# Nanobody mutations against a phage protein

An exposed β-strand poses two chemical problems for a binder: free backbone groups need hydrogen-bond partners when water is displaced, and the neighbouring side chains need a complementary surface. The site considered here, on a phage protein from bacteria, combines strands with nearby helices and loops, and mixes hydrophobic with charged residues.

Target sequence: MNTYVITFQALNTKKEKITCSAFVHSETLFLAVHSFEDKNRGRGYVITSVSELLSEELTAKNSLKKNINFWFNECGLSKSEVINEVINWKNFAYTLKELEEAKNEAIRELRS

Starting nanobody: QVQLVESGGGLVQAGGSLRLSCAASGLPFRLYNMAWFRRAPGKEREFVAAIYPITSKTYYADSVKGRFTISRDHAKNTVSLQMNSLRPEDTAVYYCAASNMWRLEEPPEEDDLDYWGQGTRVTVSA

The predicted pose of the binder on its target:
């Protein structure tokens, strides 16, 4: 069992597009998407991204640390490539302030 | 199975205070949007307060801002609603609700919530 974060667009009561997130537990990314779509059939949600949450610790700092390890160890990225991924990292489960703080700390550590 | 069990309701005089609690089980509490809704006699259920996962960002209905405070305790898997300066119009059945989804910059809508408690009755006498 893995945890996936699905980011999607929905319409609010004023018919404005808004960004939403959901956590889904599933064996694979495909099954997570299928489960989400089955549950929400007819609601007009449009999935914009799906990512695996690799840690039960859900602070922005810890989540980013797990992604950094994934980028080095599973994707084979260089240090400079990882720094670029950190700069561009988006996760709507966190506030902009939390993301900024986590990114700044991670970049500082990566450059030292 | 997900269970949400409210407690703390009762009868209170106007101007008084009550604290509601909701014990959650069968869900990964840290990942869930937790909310309070209420239904007054003869009215539709309305949003009261929500606390979102991870950041613990809070939202309040305009009618309760400054009087009610929502909080969560991750060690006990509980969400609480502290209700101060209570008014007769706060009389309602209060429902705890939960969802694995949240709106990044807006409060939840009723249809977002997948799980609901049985409700706890609050009566505020004049």
């Amino acid at each position: 069992m893995n945890t996936y974060v699905i980011t999607f667009q929905a319409l609010n009561t004023k018919k404005e597009k808004i960004t939403c997130s959901a956590f889904v537990h599933s064996e694979t990314l495909f099954l997570a998407v299928h489960s989400f779509e089955d549950k929400n059939r007819g609601r007009g949600y449009v999935i914009t991204s799906v990512s695996e949450l690799l840690s039960e610790e859900l602070t922005a700092k810890n989540s980013l640390k797990k992604n950094i390890n994934f980028w080095f160890n599973e994707c084979g990225l260089s240090k400079s490539e990882v720094i670029n991924e950190v700069i561009n990292w988006k996760n709507f489960a966190y506030t902009l302030k939390e993301l900024e703080e986590a990114k700044n700390e991670a970049i500082r550590e990566l450059r030292s | 199975q997900v269970q949400l069990v409210e407690s703390g309701g009762g009868l209170v005089q106007a101007g008084g205070s009550l604290r509601l609690s909701c014990a959650a089980s069968g869900l990964p509490f840290r990942l869930y949007n937790m909310a309070w809704f209420r239904r007054a006699p003869g009215k539709e259920r309305e949003f009261v307060a929500a606390i979102y996962p991870i950041t613990s960002k809070t939202y309040y209905a305009d009618s309760v801002k400054g009087r009610f405070t929502i909080s969560r305790d991750h060690a006990k898997n509980t969400v609480s609603l502290q209700m101060n300066s209570l008014r007769p119009e706060d009389t309602a059945v209060y429902y705890c609700a939960a969802s694995n989804m949240w709106r990044l910059e807006e409060p939840p809508e009723e249809d977002d919530l997948d799980y609901w408690g049985q409700g706890t009755r609050v009566t505020v006498s004049a």

All structures and binding effects described here are computed, not measured. Residues are numbered sequentially along each chain, without an antibody numbering scheme. Each variant is made from and compared with the incumbent, the best design so far, and its mutations are kept only if it takes that place.

## p.Pro28Thr/p.Leu31Asn

For p.Pro28Thr/p.Leu31Asn, predicted binding moves downward. In the incumbent's first binding loop, CDR1, Pro28 rests against target His25, and Leu31 against target Phe23 and Leu58. The variant cannot be placed reliably, so its contacts are unknown. Polar asparagine may cover the hydrophobic pair poorly, although the two mutations are not separated.

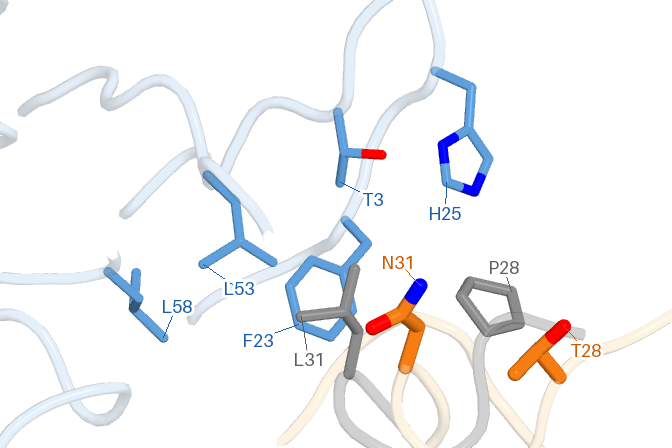
Binder p.Pro28Thr/p.Leu31Asn, with old side chains gray, new ones orange, and target residues, including Phe23, His25 and Leu58, blue. Only one of the repeated predictions is pictured each time, with dashes for its possible hydrogen bonds; the text goes by what most predictions agree on, which may be fewer bonds.

## p.Ile54Tyr/p.Asn100Arg

Introducing p.Ile54Tyr/p.Asn100Arg greatly decreases predicted affinity. Ile54 in CDR2 contacts target Phe23, Ala93 and Tyr94. Asn100 in CDR3 pairs backbones with target Phe23 and makes further hydrogen bonds to that backbone and to target Lys39. No dependable pose emerges; added bulk or repulsion between arginine and the lysine could be responsible.

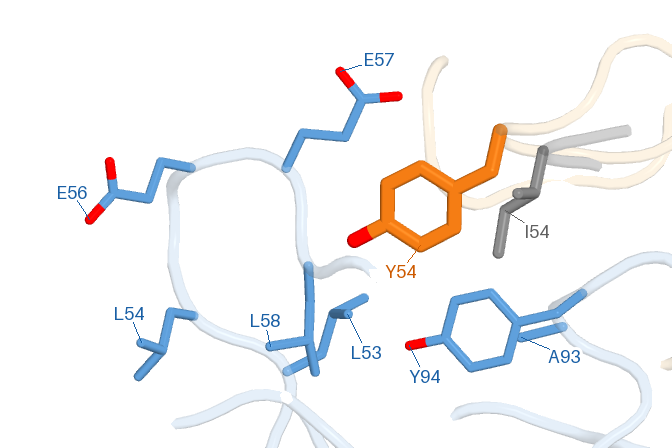
Binder p.Ile54Tyr near target Leu58, Ala93 and Tyr94.

## p.Thr55Ser/p.Asn100Gln

The modelled interface of p.Thr55Ser/p.Asn100Gln is likely worse than the incumbent's. Serine removes a methyl group from CDR2 Thr55, which lies against target Tyr94 and Thr95, while glutamine lengthens the hydrogen-bonding side chain at binder position 100. With the variant's placement uncertain, neither change can be singled out.

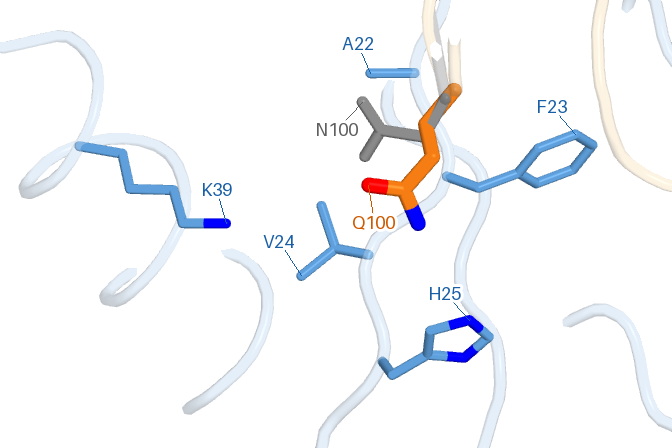
Binder p.Asn100Gln beside target Phe23 and Lys39.

## p.Ile54Phe/p.Trp102Asn

With p.Ile54Phe/p.Trp102Asn swapped in, the nanobody is predicted to end up a weaker binder. CDR3 Trp102 pairs backbones with target Ser21 and covers target Ser21, Ala22, Phe23 and Ala93. The new contacts are unresolved. Phenylalanine keeps binder position 54 hydrophobic, whereas asparagine plausibly cannot replace the broad indole surface.

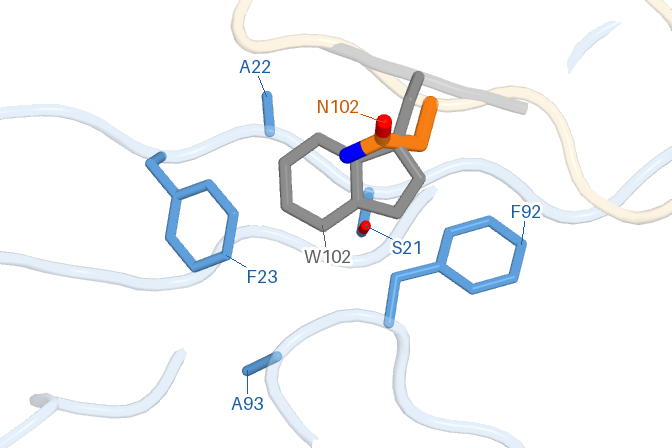
Binder p.Trp102Asn with target Ser21, Ala22, Phe23 and Ala93.

## p.Asn100Ile/p.Glu106Phe

Predicted affinity after p.Asn100Ile/p.Glu106Phe stands far below the incumbent's. CDR3 Glu106 hydrogen-bonds to target Asn12 and touches target Ile18, despite the nearby like charge of target Glu16. The variant has no trustworthy pose. Losing two hydrogen-bonding side chains may cost more than relieving that repulsion gains.

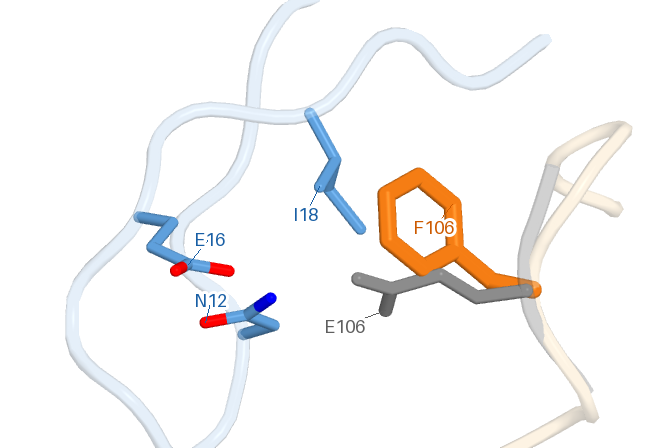
Binder p.Glu106Phe, laid onto the earlier pose, near target Asn12, Glu16 and Ile18.

## p.Ile54Leu/p.Met101Val

For p.Ile54Leu/p.Met101Val, computed binding moves sharply downward. CDR3 Met101 lies against target Phe8, Cys20 and Ala22. Both mutations preserve hydrophobicity, yet no reliable complex results, suggesting that shape matters. Short, branched valine may lack methionine's reach, and leucine may fit differently beside target Phe23.

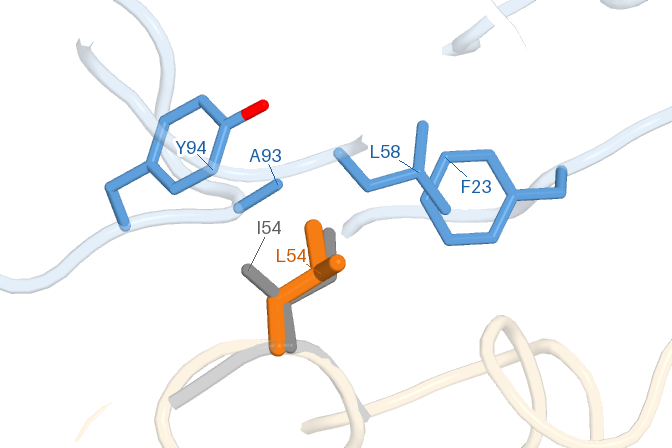
Binder p.Ile54Leu, laid onto the earlier pose, near target Phe23, Ala93 and Tyr94.

## p.Ile54Phe/p.Leu104Tyr

Introducing p.Ile54Phe/p.Leu104Tyr leaves predicted affinity about unchanged, and the incumbent stays. CDR3 Tyr104 retains leucine's backbone hydrogen bond to target Thr19 and its packing against target Thr19 and Phe92. Binder Phe54 keeps target Phe23 and Ala93 but loses Tyr94, and binder Thr55 loses target Thr95. Together, the two rings appear tolerated, which points toward the loss of Trp102 as the problem in the earlier Phe54 variant.

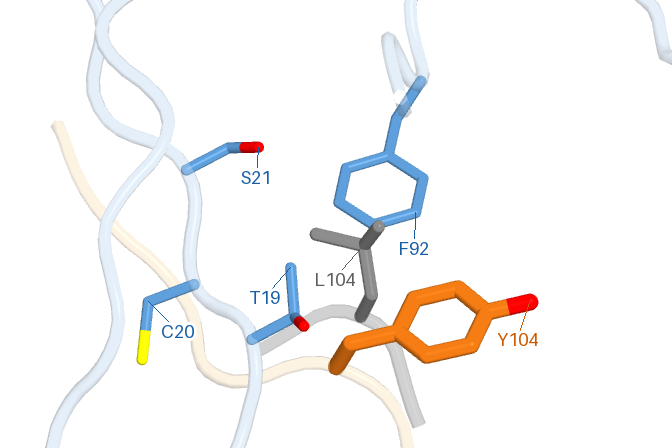
Binder p.Leu104Tyr beside target Thr19 and Phe92.

## p.Thr55Leu/p.Asp111Thr

The computed interface of p.Thr55Leu/p.Asp111Thr is likely poorer than the incumbent's. Binder Thr55 sits against target Tyr94 and Thr95, while CDR3 Asp111 only grazes target Arg43. No convincing pose is found, so crowding by leucine and loss of a weak charge attraction both remain conjectures.

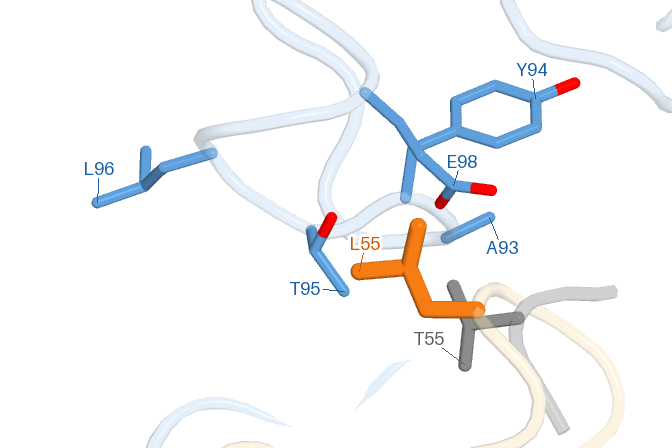
Binder p.Thr55Leu, laid onto the earlier pose, near target Tyr94 and Thr95.

## p.Ile54Glu/p.Arg103Lys

Swapping in p.Ile54Glu/p.Arg103Lys is expected to give a much weaker binder. CDR3 Arg103 lies along target Ile18 and Cys20, and lysine keeps its charge but not its flat guanidinium group. Glutamate brings a charge to the largely hydrophobic surroundings of binder Ile54. Either could be costly, but the new geometry is undetermined.

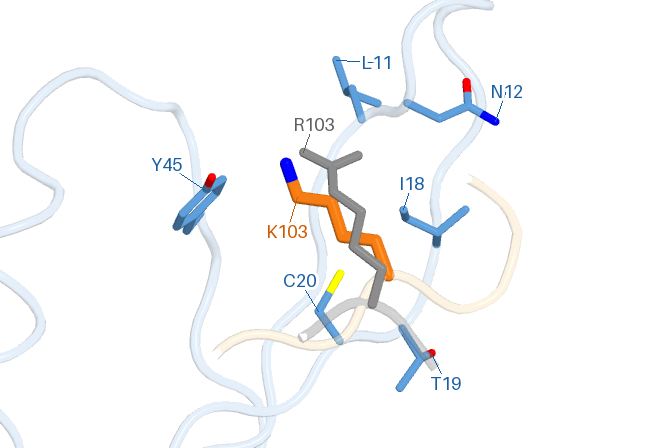
Binder p.Arg103Lys with target Ile18 and Cys20.

## p.Pro28Thr/p.Tyr52Ile

Predicted affinity after p.Pro28Thr/p.Tyr52Ile stands far above the incumbent's, and this variant takes its place. Binder Thr28 gives up proline's contact with target His25, and CDR2 position 52 has no persistent target contact before or after. The contacts do not explain the gain; altered loop conformation is one possibility. Both mutations are carried forward.

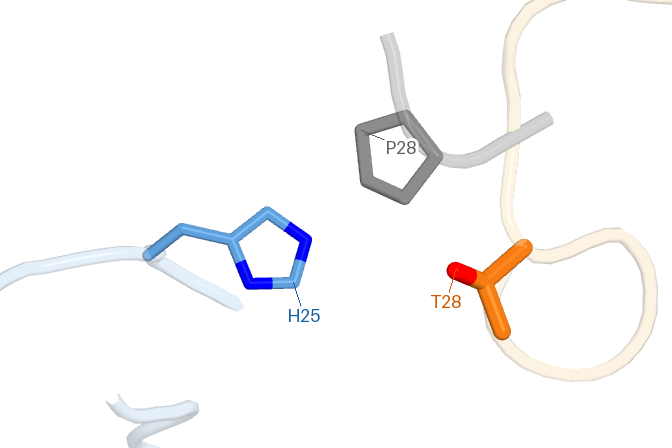
Binder p.Pro28Thr near target His25.

## p.Arg30Leu/p.Asn33Thr

For p.Arg30Leu/p.Asn33Thr, predicted binding moves downward from the new incumbent. CDR1 Arg30, originally against target Leu58, now just brushes target Glu98. Leucine finds no lasting partner, binder position 33 has none with either residue, and the pose shifts. A lost electrostatic attraction may contribute.

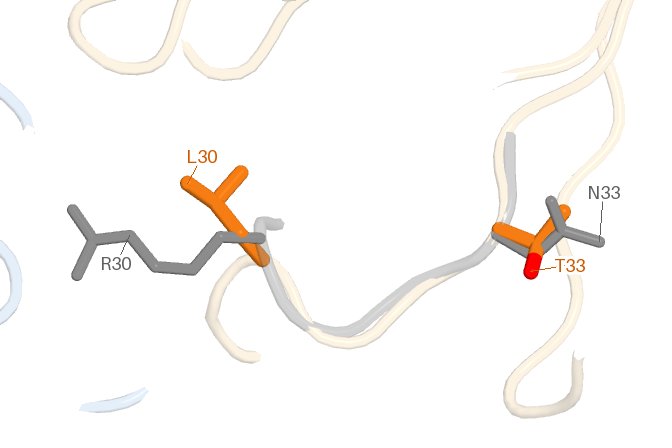
Binder p.Arg30Leu/p.Asn33Thr, with the old binder laid onto the new pose and no target residue close enough to draw.

## p.Arg30Leu/p.Asn100Pro

Introducing p.Arg30Leu/p.Asn100Pro decreases modelled affinity. Binder Leu30 again lacks a stable contact, and the pose again moves. Binder Pro100 keeps a backbone hydrogen bond with target Phe23 but loses asparagine's additional one. The shared leucine is a reasonable suspect, though it is not tested alone.

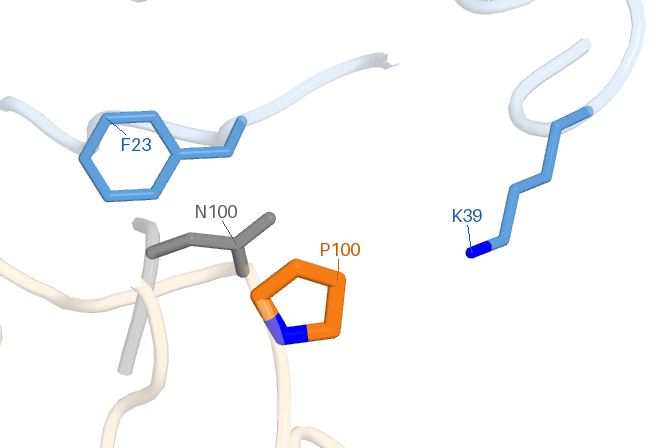
Binder p.Asn100Pro beside target Phe23 and Lys39.

## p.Leu31Arg/p.Glu106Ile

The modelled interface of p.Leu31Arg/p.Glu106Ile is likely far worse than the incumbent's. Arginine puts a charge where binder Leu31 meets target Phe23, and isoleucine cannot reproduce the hydrogen bond from binder Glu106 to target Asn12. Although the variant cannot be positioned with confidence, the result echoes the earlier polarity changes at both positions.

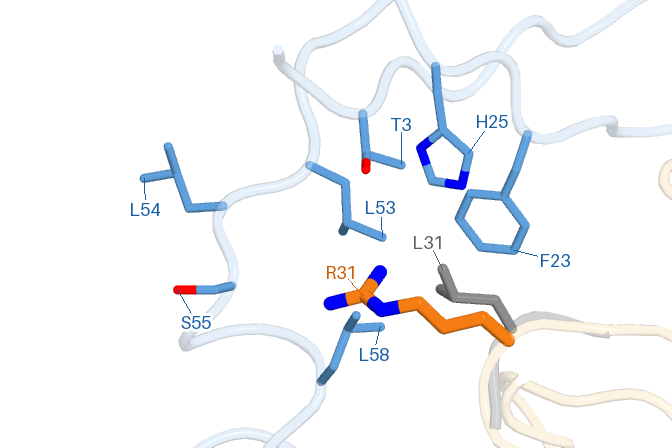
Binder p.Leu31Arg, laid onto the earlier pose, near target Phe23, His25 and Leu58.

## p.Arg103Phe/p.Glu109Arg

With p.Arg103Phe/p.Glu109Arg swapped in, the nanobody is predicted to bind much more weakly. In the incumbent, Arg103 contacts target Ile18 and Cys20, and CDR3 Glu109 contacts target Thr13. The new arrangement is unclear. A rigid ring may fit poorly in place of flexible arginine, or the charge reversal may disturb the acidic end of CDR3.

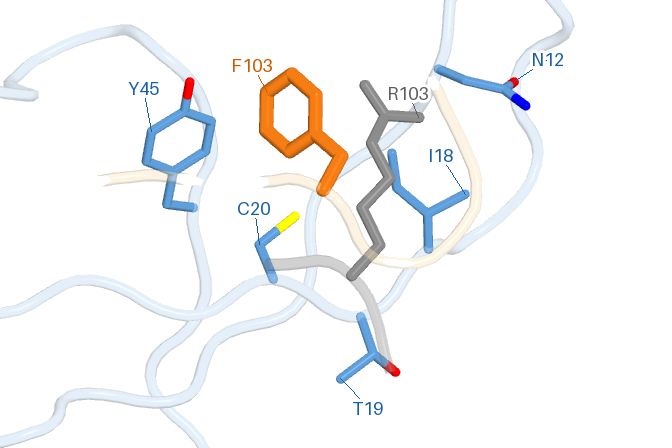
Binder p.Arg103Phe with target Ile18, Cys20 and Tyr45.

## p.Arg30Tyr/p.Glu109Arg

Expected affinity after p.Arg30Tyr/p.Glu109Arg stands far below the incumbent's. Tyrosine removes a positive charge near target Glu98, and arginine again replaces the glutamate beside target Thr13. No credible pose results. A second large loss casts suspicion on binder Arg109, without clearing either partner mutation.

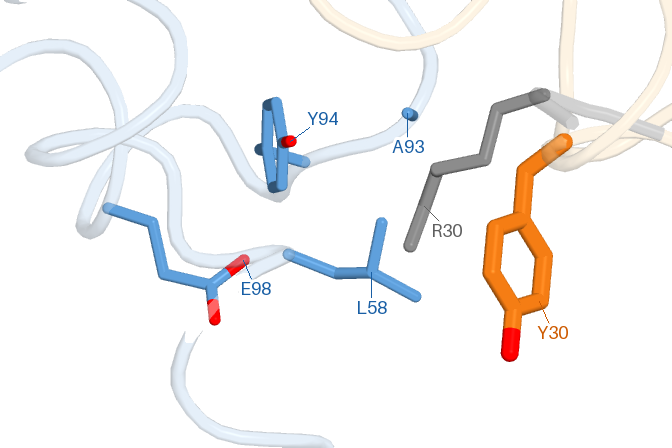
Binder p.Arg30Tyr near target Leu58, Tyr94 and Glu98.

## p.Pro53Trp/p.Trp102Tyr

For p.Pro53Trp/p.Trp102Tyr, computed binding moves steeply downward. CDR2 Pro53 has no consistent target contact in the incumbent, whereas binder Trp102 spans target Ser21, Ala22 and Phe23. The variant's contacts cannot be assigned. Tyrosine may cover that strand less well, or a bulky replacement for proline may distort CDR2.

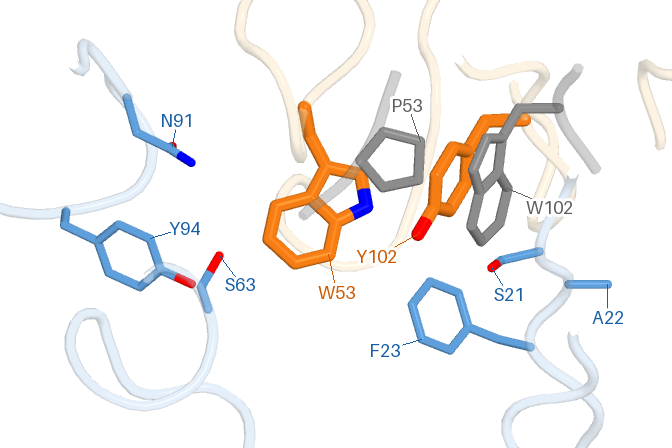
Binder p.Pro53Trp/p.Trp102Tyr with target Ser21, Ala22, Phe23 and Tyr94.

## p.Asn100Gln/p.Glu105Asn

Introducing p.Asn100Gln/p.Glu105Asn increases predicted affinity, and the variant becomes the incumbent. Binder Gln100 retains backbone pairing with target Phe23 and exchanges asparagine's extra hydrogen bond for packing against that residue. CDR3 position 105 loses a charge but has no stable target contact in either form. Either change may help. Gln100 also appears in a losing variant, with Ser55 on the starting design, so any benefit may be masked by or depend on other mutations.

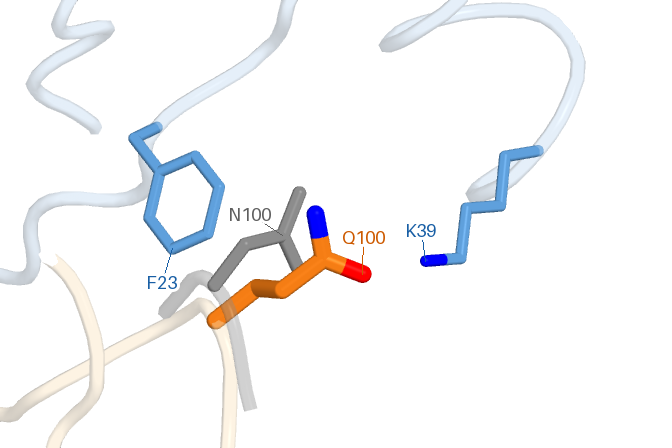
Binder p.Asn100Gln with target Phe23 and Lys39.

## p.Leu104Phe/p.Glu109Arg

The predicted interface of p.Leu104Phe/p.Glu109Arg is likely much poorer than the incumbent's. Binder Leu104 pairs backbones with target Thr19 and touches target Thr19 and Cys20, while binder Glu109 only skims target Thr13. The variant has no reliable placement. Since an aromatic residue at 104 is tolerated in an earlier variant, the recurring Arg109 is the likelier cause, though so slight a contact does not explain why.

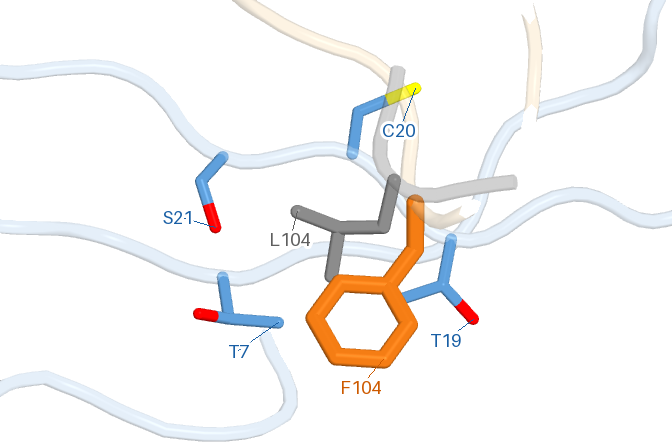
Binder p.Leu104Phe, laid onto the earlier pose, near target Thr19 and Cys20.

## p.Pro28Thr/p.Tyr52Ile/p.Asn100Gln/p.Glu105Asn

The best design overall carries these four mutations. It is predicted to bind far better than the starting nanobody, with moderate confidence in the modelled interface.

Final sequence: QVQLVESGGGLVQAGGSLRLSCAASGLTFRLYNMAWFRRAPGKEREFVAAIIPITSKTYYADSVKGRFTISRDHAKNTVSLQMNSLRPEDTAVYYCAASQMWRLNEPPEEDDLDYWGQGTRVTVSA

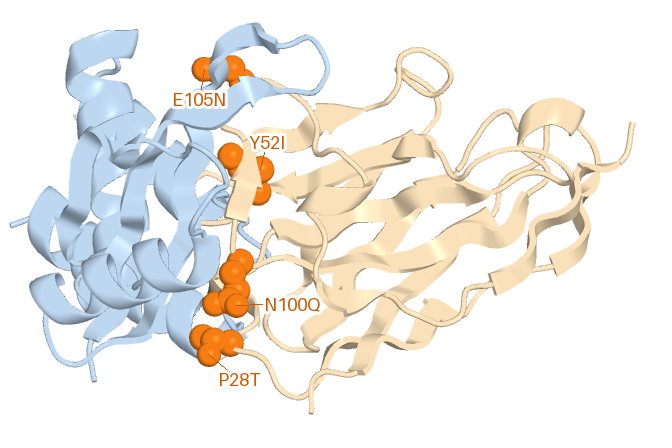
The final complex, with the target pale blue, the binder pale orange, and side chains that differ from the start as orange spheres.

## What this target wants from a binder

The predictions favor a CDR3 that runs along the target strand, with binder positions 100, 102 and 104 making backbone hydrogen bonds to target Phe23, Ser21 and Thr19, respectively. Because mutations come in pairs, individual side-chain preferences are inferences. The favored set is an amide at 100, a long hydrophobic methionine at 101 reaching target Phe8, Cys20 and Ala22, a broad tryptophan at 102, arginine at 103 against target Ile18, and leucine, or possibly tyrosine, at 104.

Around this core, binder Leu31 and Tyr32 cover target Phe23, binder Arg30 forms a salt bridge with target Glu98, and binder Glu106 hydrogen-bonds to target Asn12. Binder Thr28 and Ile52 are favored as a pair, despite lacking persistent target contacts.

The predictions argue against polar or charged residues at binder position 31, hydrophobic residues at 106, smaller side chains at 101 or 102, replacement of Arg30 or Arg103, and arginine at 109.